Mutations in a nanobody designed against a thioredoxin

The target was thioredoxin from Hyphomicrobium, possibly a single domain of it, with this sequence: MLALASNAQAAELIMVRQTGCSWCALWDREIGPIYPVSDEGRFAPLRHIDLRAPLPSFITKPVTVTPTFILVEDDREIGRITGYPGETFFWGMLSEIFELSSFGQNKPS

The starting binder was a nanobody, numbered sequentially like the target and not by an antibody scheme: EVQLVESGGGVVQPGGSLRLSCVASRIISRIHIIAWYRQTPGNQRDWLATISSDGRTNYADSVKGRFTVSRDNAKNTVYLQMNSLRPEDTALYYCRDYRRSYWGQGTLVTVSS

In silico complex, binder last:
Amino acid sequence: MLALASNAQAAELIMVRQTGCSWCALWDREIGPIYPVSDEGRFAPLRHIDLRAPLPSFITKPVTVTPTFILVEDDREIGRITGYPGETFFWGMLSEIFELSSFGQNKPS
Amino acid sequence: EVQLVESGGGVVQPGGSLRLSCVASRIISRIHIIAWYRQTPGNQRDWLATISSDGRTNYADSVKGRFTVSRDNAKNTVYLQMNSLRPEDTALYYCRDYRRSYWGQGTLVTVSS
């Protein structure tokens, strides 16, 4: 049994994707190289889940579009982004959902 | 408007080294996350390396171990140290702040075979 401190890995950004998804490939090229070193990526490490695979059980709203990004914290869905709207809009939408998590409360000003 | 200017390109033999610089043309705001790209004619820009404001880095597999990105915040400058250069590294090299849509003119690196 691993009893890990939830504070160390309390949040994740789930990217629901599938084989042949051109918008997923575009995200990988435009955002993927940046996200791991961003403040958001440090807070919520990226996790890939295939569209056909089960989501964590606490995520009750289905996913029908790829890519779909789901911010989860402490086994709870905080918010999601359906589709990939391009770099500028993605970062803006990401910021909005991250502000709903402890990221917005713990972020140094 | 803050623009990034690439420099340090040139002609080098295979196995050689070059250091590229990425300098903000105006220091109204601090540069944040900077990424390096390269482009050959007729192709899309390929991502190479990224460095965060506090020095965290990420590298493309094709350059990992040969290229090192670093920053000097006092000079508002990011560097790309390129070692063990190969002919396939010949390209126009760009740096970019991750939230800006503009590209500079780049700096040309030629590795002669």

Every structure and effect described here came from a model's predictions, and none was measured.

The first variant of the binder was Ser52→Thr + Arg56→Leu, both in CDR2. Ser52 had rested against the target's Val37. Arg56 had packed on the target's Val37 and Arg42, despite sharing the latter's charge, and had made a hydrogen bond to the Val37 backbone and a salt bridge to Asp39. The variant scored far below the starting design, which remained the current lead. The model found no reliable binding arrangement. Leucine cannot make arginine's polar contacts, and threonine may have crowded Val37, but the two effects could not be separated.

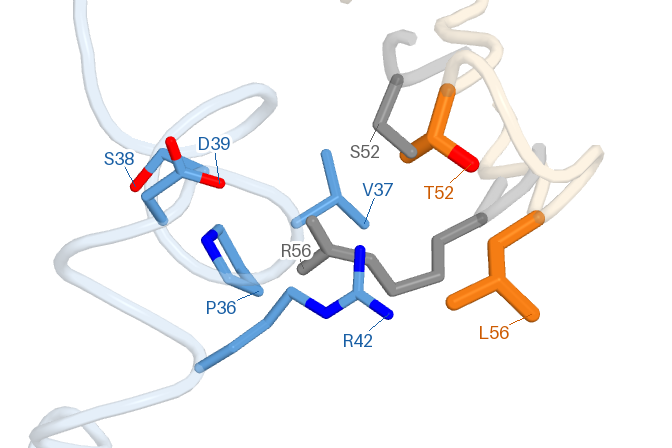
Ser52→Thr + Arg56→Leu near the target's Val37, Asp39 and Arg42, with old side chains in gray, new ones in orange and target residues in blue. These views use one predicted model apiece and draw its polar contacts as dashes; the text counts only contacts that most of the models share.

Ser101→Glu altered a CDR3 residue that had no stable contact with the target. The mutation was computed to be favorable, and the variant became the current lead. The only new feature was that Glu101 lay near the target's Glu87. Like charges ordinarily repel, so the contacts did not explain the gain.

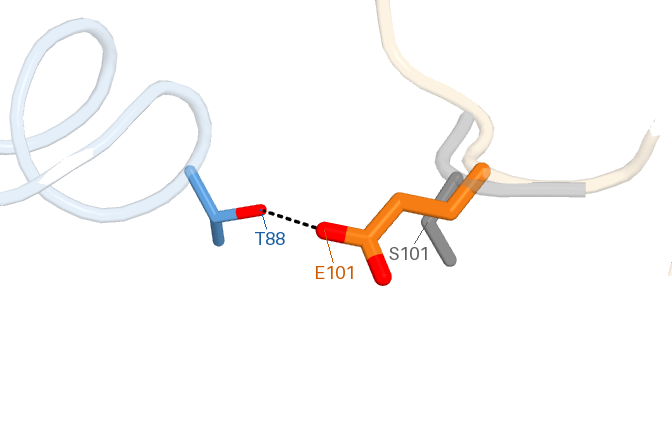
Ser101→Glu with the target's Thr88.

Ser52→Pro changed the CDR2 serine lying against the target's Val37. By the model, this variant was much less likely to bind than the current lead, and it could not be placed on the target with confidence. Proline restricts the backbone and lacks serine's hydroxyl. Together with the threonine variant, this suggested that the loop may need a small, unbranched residue here.

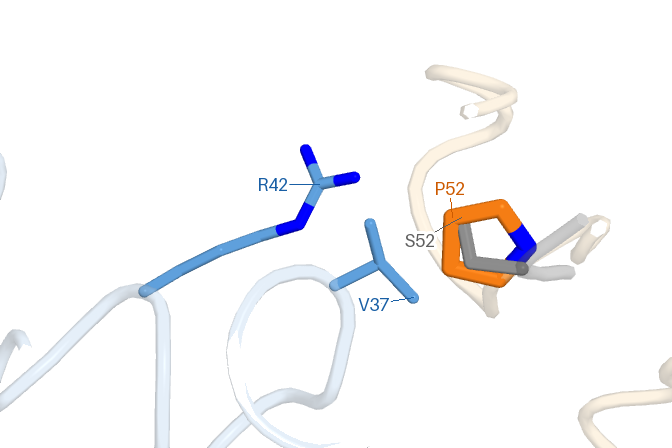
Ser52→Pro with the target's Val37 and Arg42.

His32→Gln + Ala35→Pro changed two CDR1 residues. His32 had made no consistent contact, and Ala35 had only grazed the target's Ile34. The pair scored above the current lead and was carried forward. Gln32 lay against the target's Asp39 and hydrogen-bonded to its backbone, while Pro35 packed on Ile34, probably because its ring offered more nonpolar surface than alanine's methyl group. Either could have supplied the gain.

Other contacts shifted too. The binder's Arg99 met the target's Trp91, and framework residues Gln44 and Arg45 gained contacts with the target's Arg29. The binder's Thr50 lost its contacts with the target's Pro33 and Ile34, and Ser52 no longer packed on Val37.

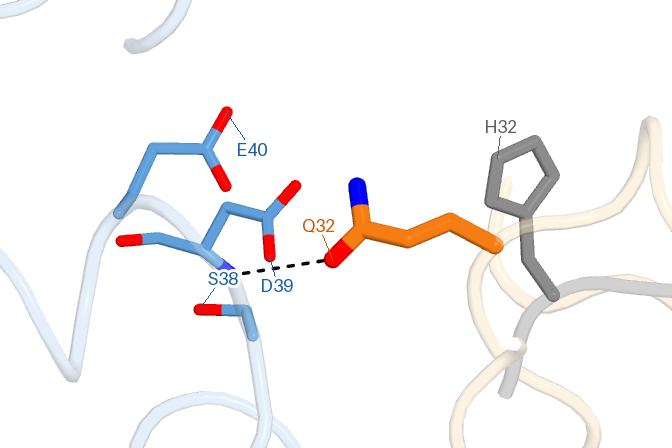
His32→Gln with the target's Ser38, Asp39 and Glu40.

In Ile33→Leu + Tyr98→His, the CDR1 isoleucine had packed on the target's Ile34, Val37 and Ser38, and the CDR3 tyrosine on its Ile34 and Trp91. The combination was computed to be unfavorable and was dropped. Leu33 kept the same partners, and the binder's Gln32 gained contacts with the target's Ser38 and Glu40, but His98 reached only Trp91. The smaller, more polar ring may have covered this hydrophobic patch less well, although the leucine could also have contributed.

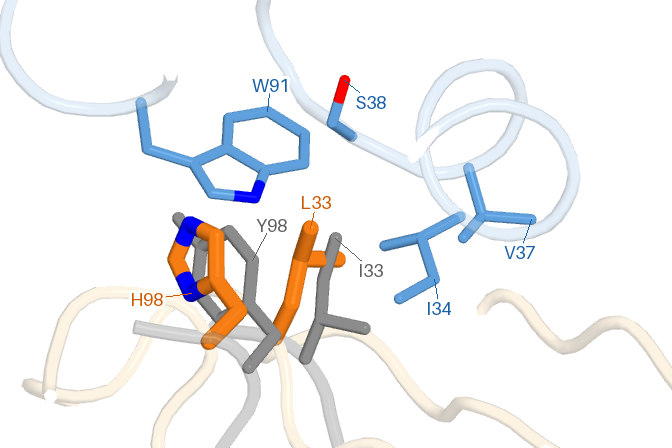
Ile33→Leu + Tyr98→His with the target's Ile34, Val37, Ser38 and Trp91.

Thr50→Arg replaced a CDR2 residue that sat against the target's Val37. The result fell far below the current lead in score, with no dependable model of the complex. A long, charged side chain probably could not be accommodated where a short one had met a nonpolar surface.

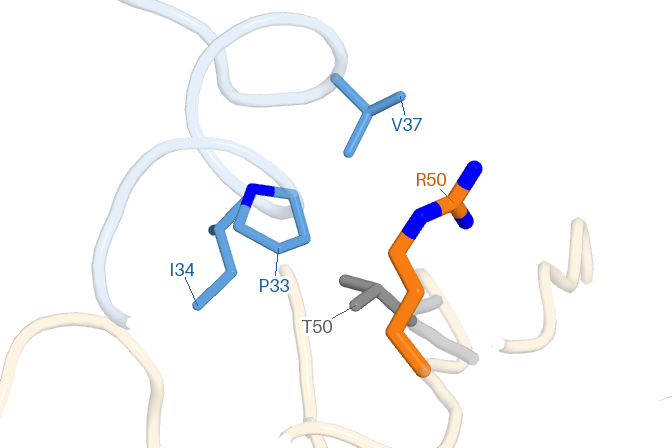
Thr50→Arg with the target's Pro33, Ile34 and Val37.

Tyr98→Gln changed only the CDR3 tyrosine that spanned the target's Ile34 and Trp91. The model rated this variant much less likely to bind than the current lead. Gln98 still touched Trp91 and formed a hydrogen bond to the target's Glu87, but it no longer reached Ile34. The binder's Gln32 added a hydrogen bond to the target's Asp39, while Gln44 and Arg45 lost the contacts they had gained with Arg29. As a single mutation, this showed that position 98 mattered, and new hydrogen bonds apparently could not replace the broad packing of an aromatic ring.

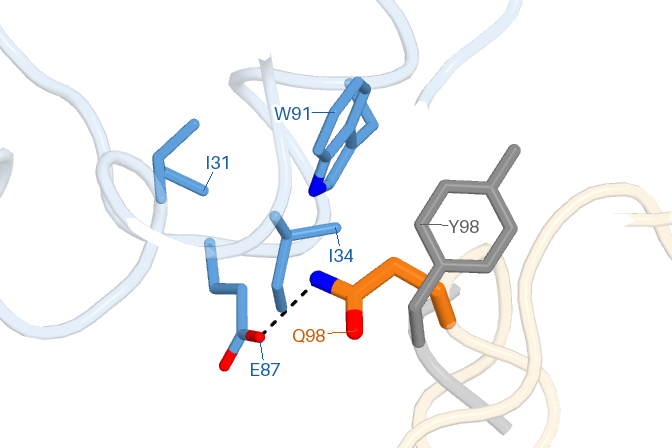
Tyr98→Gln with the target's Ile31, Ile34, Glu87 and Trp91.

Gln32→His + Ile33→Leu altered neighbors in CDR1. Gln32 had touched the target's Asp39 and bonded to its backbone, and Ile33 had lain on Ile34, Val37 and Ser38. The pair was computed to be strongly unfavorable. Both new residues kept those contacts, His32 added the target's Ser38, and the binder's Asn58 reached Val37. However, the binder's Tyr98 came away from the target's Ile34. Position 98 had lost that contact in the other Leu33 variant too, so leucine's different branching may have disturbed nearby packing, though it was never tested alone.

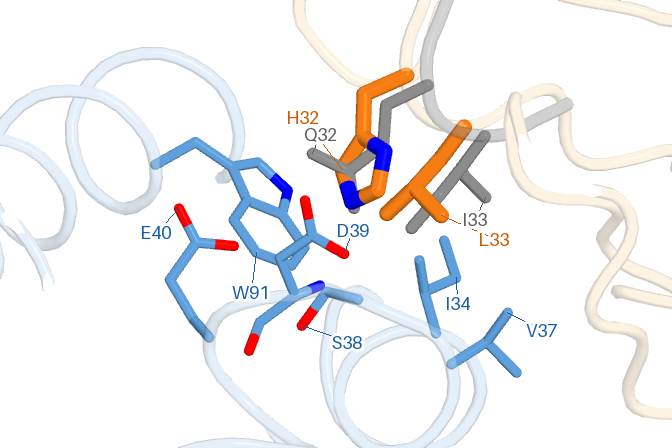
Gln32→His + Ile33→Leu with the target's Ile34, Val37, Ser38, Asp39, Glu40 and Trp91.

Ile33→Val + Arg99→Tyr combined changes to the isoleucine on the target's Ile34, Val37 and Ser38 and to the CDR3 arginine on its Trp91. This variant scored far below the current lead. Val33 retained only Ile34, and Tyr99 merely brushed the target's Ser38, Glu40 and Trp91. The binder's Gln32 left the target's Asp39, and Arg96 lost its salt bridge to Glu87. New contacts from the binder's Ser52 to Val37 and from Tyr98 to Glu87 did not compensate. Valine, one carbon shorter than isoleucine, may have left the patch underfilled.

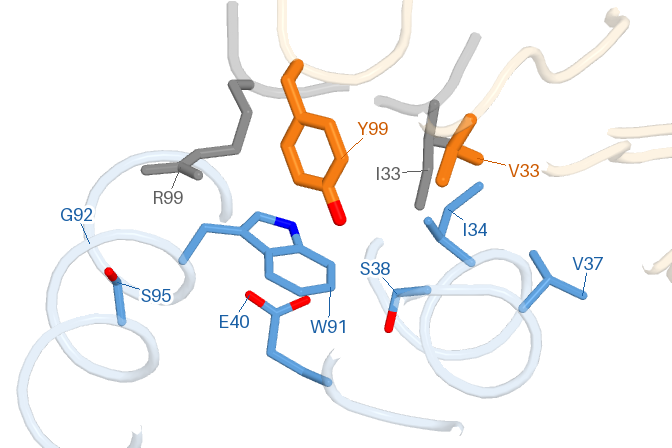
Ile33→Val + Arg99→Tyr with target residues including Ile34, Val37, Ser38 and Trp91.

Arg30→Ser + Arg99→Gln replaced a CDR1 arginine with no lasting target contact and the CDR3 arginine resting on the target's Trp91. By the model, binding was less likely than for the current lead. Ser30 also stayed clear of the target, Gln99 barely reached its Thr88 and Trp91, and the binder's Gln32 stopped packing on Asp39. Reduced coverage of the tryptophan was a plausible cause, but an indirect effect from position 30 remained possible.

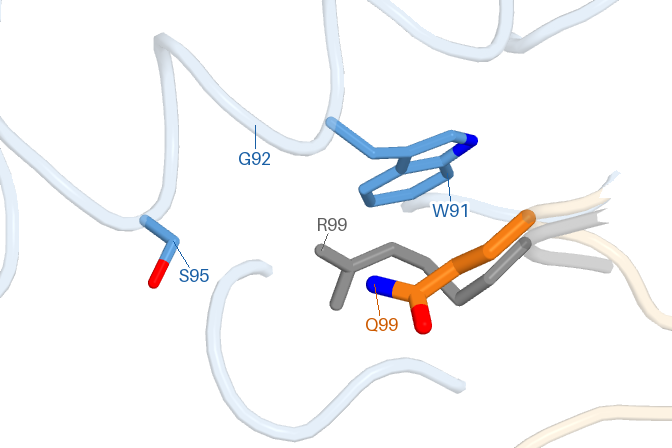
Arg99→Gln with the target's Trp91, Gly92 and Ser95.

Arg56→Leu + Arg99→Ser also replaced two arginines. Arg56 had packed on the target's Val37 and Arg42, bonded to the backbone of Val37 and Ser38, and paired with Asp39, while Arg99 had lain on Trp91. The variant scored below the current lead. Leu56 preserved the packing without the polar bonds, and Ser99 made no stable contact. The binder's Gln32 again stopped packing on Asp39, and Glu101 came near the like-charged Glu87. Either mutation could have accounted for the decline. Because a complex was still predicted with Leu56, the first variant's larger drop may have owed more to Thr52, although the backgrounds differed.

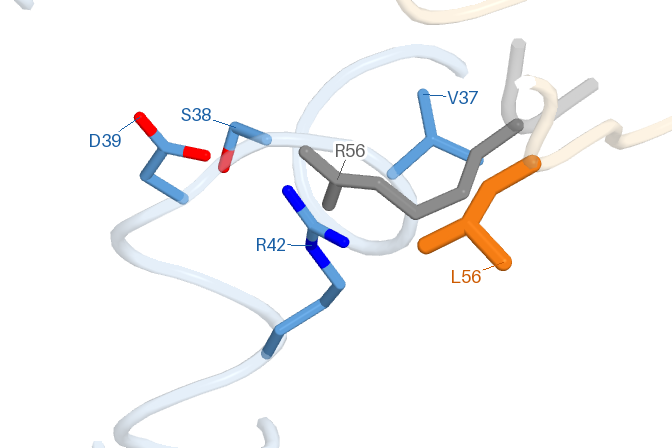
Arg56→Leu with the target's Val37, Ser38, Asp39 and Arg42.

Thr50→Tyr put an aromatic ring in place of the CDR2 threonine touching the target's Val37. It was computed to be highly unfavorable, and the model settled on no convincing complex. Since both a charged and a neutral large residue had this effect, lack of room was the simplest explanation.

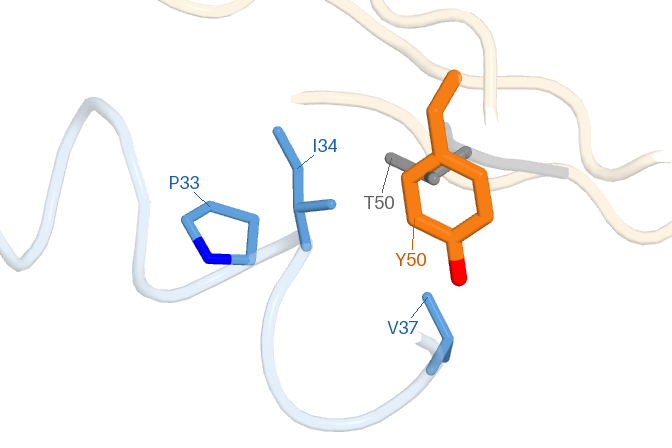
Thr50→Tyr with the target's Pro33, Ile34 and Val37.

Thr50→Val + Arg99→Tyr again changed the binder residues lying on the target's Val37 and Trp91, respectively. This variant scored above the current lead and replaced it. Val50 packed on both Ile34 and Val37 of the target, and Tyr99 packed on Trp91. The binder's Tyr98 gained packing on the target's Glu87 and hydrogen bonds to it and to the Glu30 backbone. Meanwhile, Gln32 left the target's Asp39, and Gln44 stopped packing on Arg29.

Valine is about the size of threonine but has a methyl in place of the hydroxyl, which probably suited this tight, nonpolar site. Neither mutation was isolated, but the acceptance of Tyr99 here pointed to Val33 as the likelier liability in the earlier pairing.

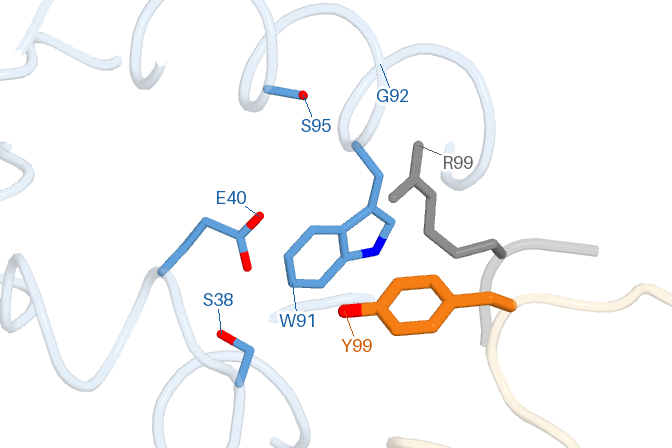
Arg99→Tyr with the target's Ser38, Glu40, Trp91, Gly92 and Ser95.

Ile31→Leu + Tyr98→Val paired a CDR1 residue that had no regular target contact with one that had many. Tyr98 had packed on the target's Ile34, Glu87 and Trp91 and hydrogen-bonded to Glu87, Trp91 and the Glu30 backbone. The model judged this variant less likely to bind than the current lead. Leu31 remained out of contact, and Val98 kept only the packing on Ile34 and Trp91. The binder's Ile33 lost the target's Val37, although its Tyr37, Arg96 and Tyr99 gained hydrogen bonds to the target's Glu87, Thr88 and Glu40, respectively. Taken with histidine and glutamine, valine suggested that position 98 benefits from both a large nonpolar face and a polar tip.

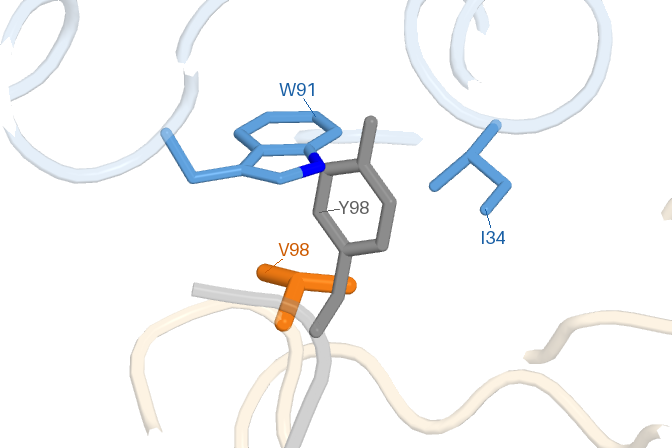
Tyr98→Val with the target's Ile34 and Trp91, the old binder being laid onto the new pose.

Ser53→Tyr + Asp54→Tyr changed adjacent CDR2 residues. Ser53 had made no stable contact, and Asp54 had formed a salt bridge with the target's Arg42. The pair was computed to be favorable and became the current lead. Tyr53 had no consistent partner, Tyr54 only skimmed the target's Asp39, and the salt bridge was gone. These contacts did not account for the improvement, but the bridge appeared to be dispensable.

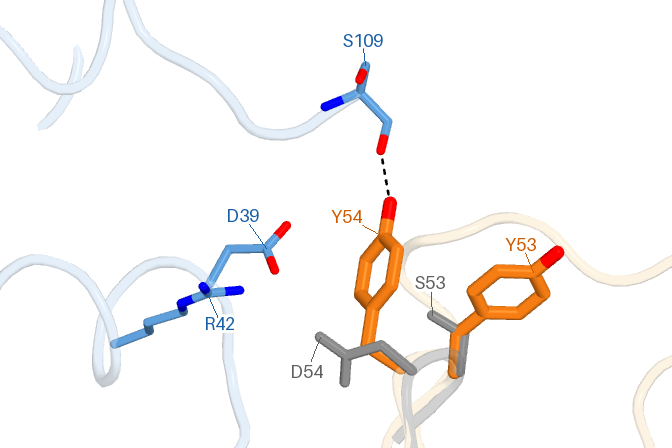
Ser53→Tyr + Asp54→Tyr with the target's Asp39, Arg42 and Ser109.

Val50→Thr + Thr57→Ile, also in CDR2, changed the valine packed on the target's Ile34 and Val37 and a threonine that scarcely touched Val37. The variant scored far below the current lead and gave no trustworthy complex. Restoring a hydroxyl at position 50 may have weakened the nonpolar packing. Earlier leads had tolerated Thr50, however, so Ile57 or the combination may have been responsible.

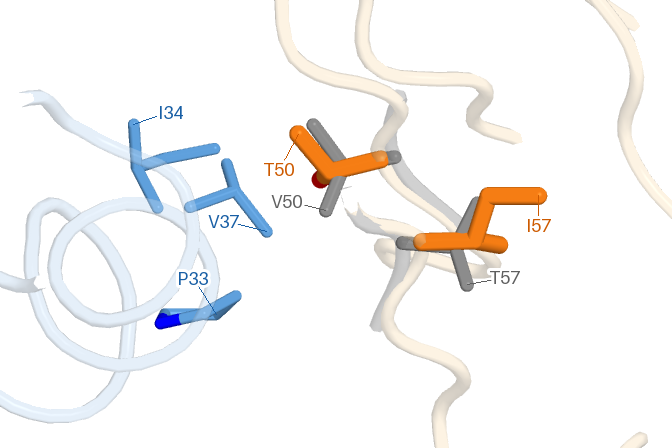
Val50→Thr + Thr57→Ile with the target's Pro33, Ile34 and Val37, the variant being laid onto the earlier design's pose.

The best design overall carried His32→Gln + Ala35→Pro + Thr50→Val + Ser53→Tyr + Asp54→Tyr + Arg99→Tyr + Ser101→Glu. It scored far above the starting nanobody, and its interface was predicted with confidence.

Its sequence was: EVQLVESGGGVVQPGGSLRLSCVASRIISRIQIIPWYRQTPGNQRDWLAVISYYGRTNYADSVKGRFTVSRDNAKNTVYLQMNSLRPEDTALYYCRDYYREYWGQGTLVTVSS

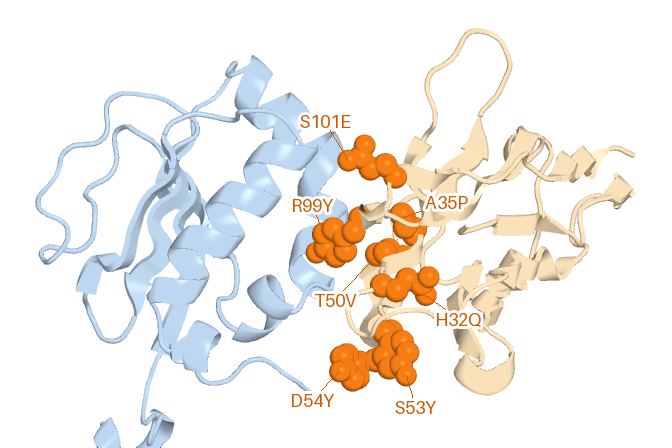
The whole final complex, with the target in pale blue, the binder in pale orange and side chains that differ from the start as orange spheres.

The predictions favored a binder that closely covered the target's nonpolar helical residues Pro33, Ile34, Val37 and Trp91. On the binder, Ile33, Pro35 and Val50 packed on Ile34, with Ile33 and Val50 also reaching Val37. Trp47 lay on the target's Pro33 and Arg56 on Val37, although these roles were less well tested. The preferred choices were isoleucine at position 33, a compact nonpolar residue at 50, and a large side chain, tyrosine or arginine, at 99 to cover Trp91. Position 98 favored tyrosine, which both packed between the target's Ile34 and Trp91 and hydrogen-bonded to Glu30, Glu87 and Trp91. Around this core, the binder's Asn58 bonded to the target's Pro33 backbone, Arg96 paired with Glu87, and Glu101 bonded to Thr88.

The model disfavored bulky residues at binder position 50, proline at 52, and smaller replacements for Tyr98. With less certainty, because the mutations came in pairs, it also argued against leucine or valine at 33, threonine at 52, and glutamine or serine at 99. Extra polar contacts at the edge generally did not rescue a variant predicted to pack less well on the central patch.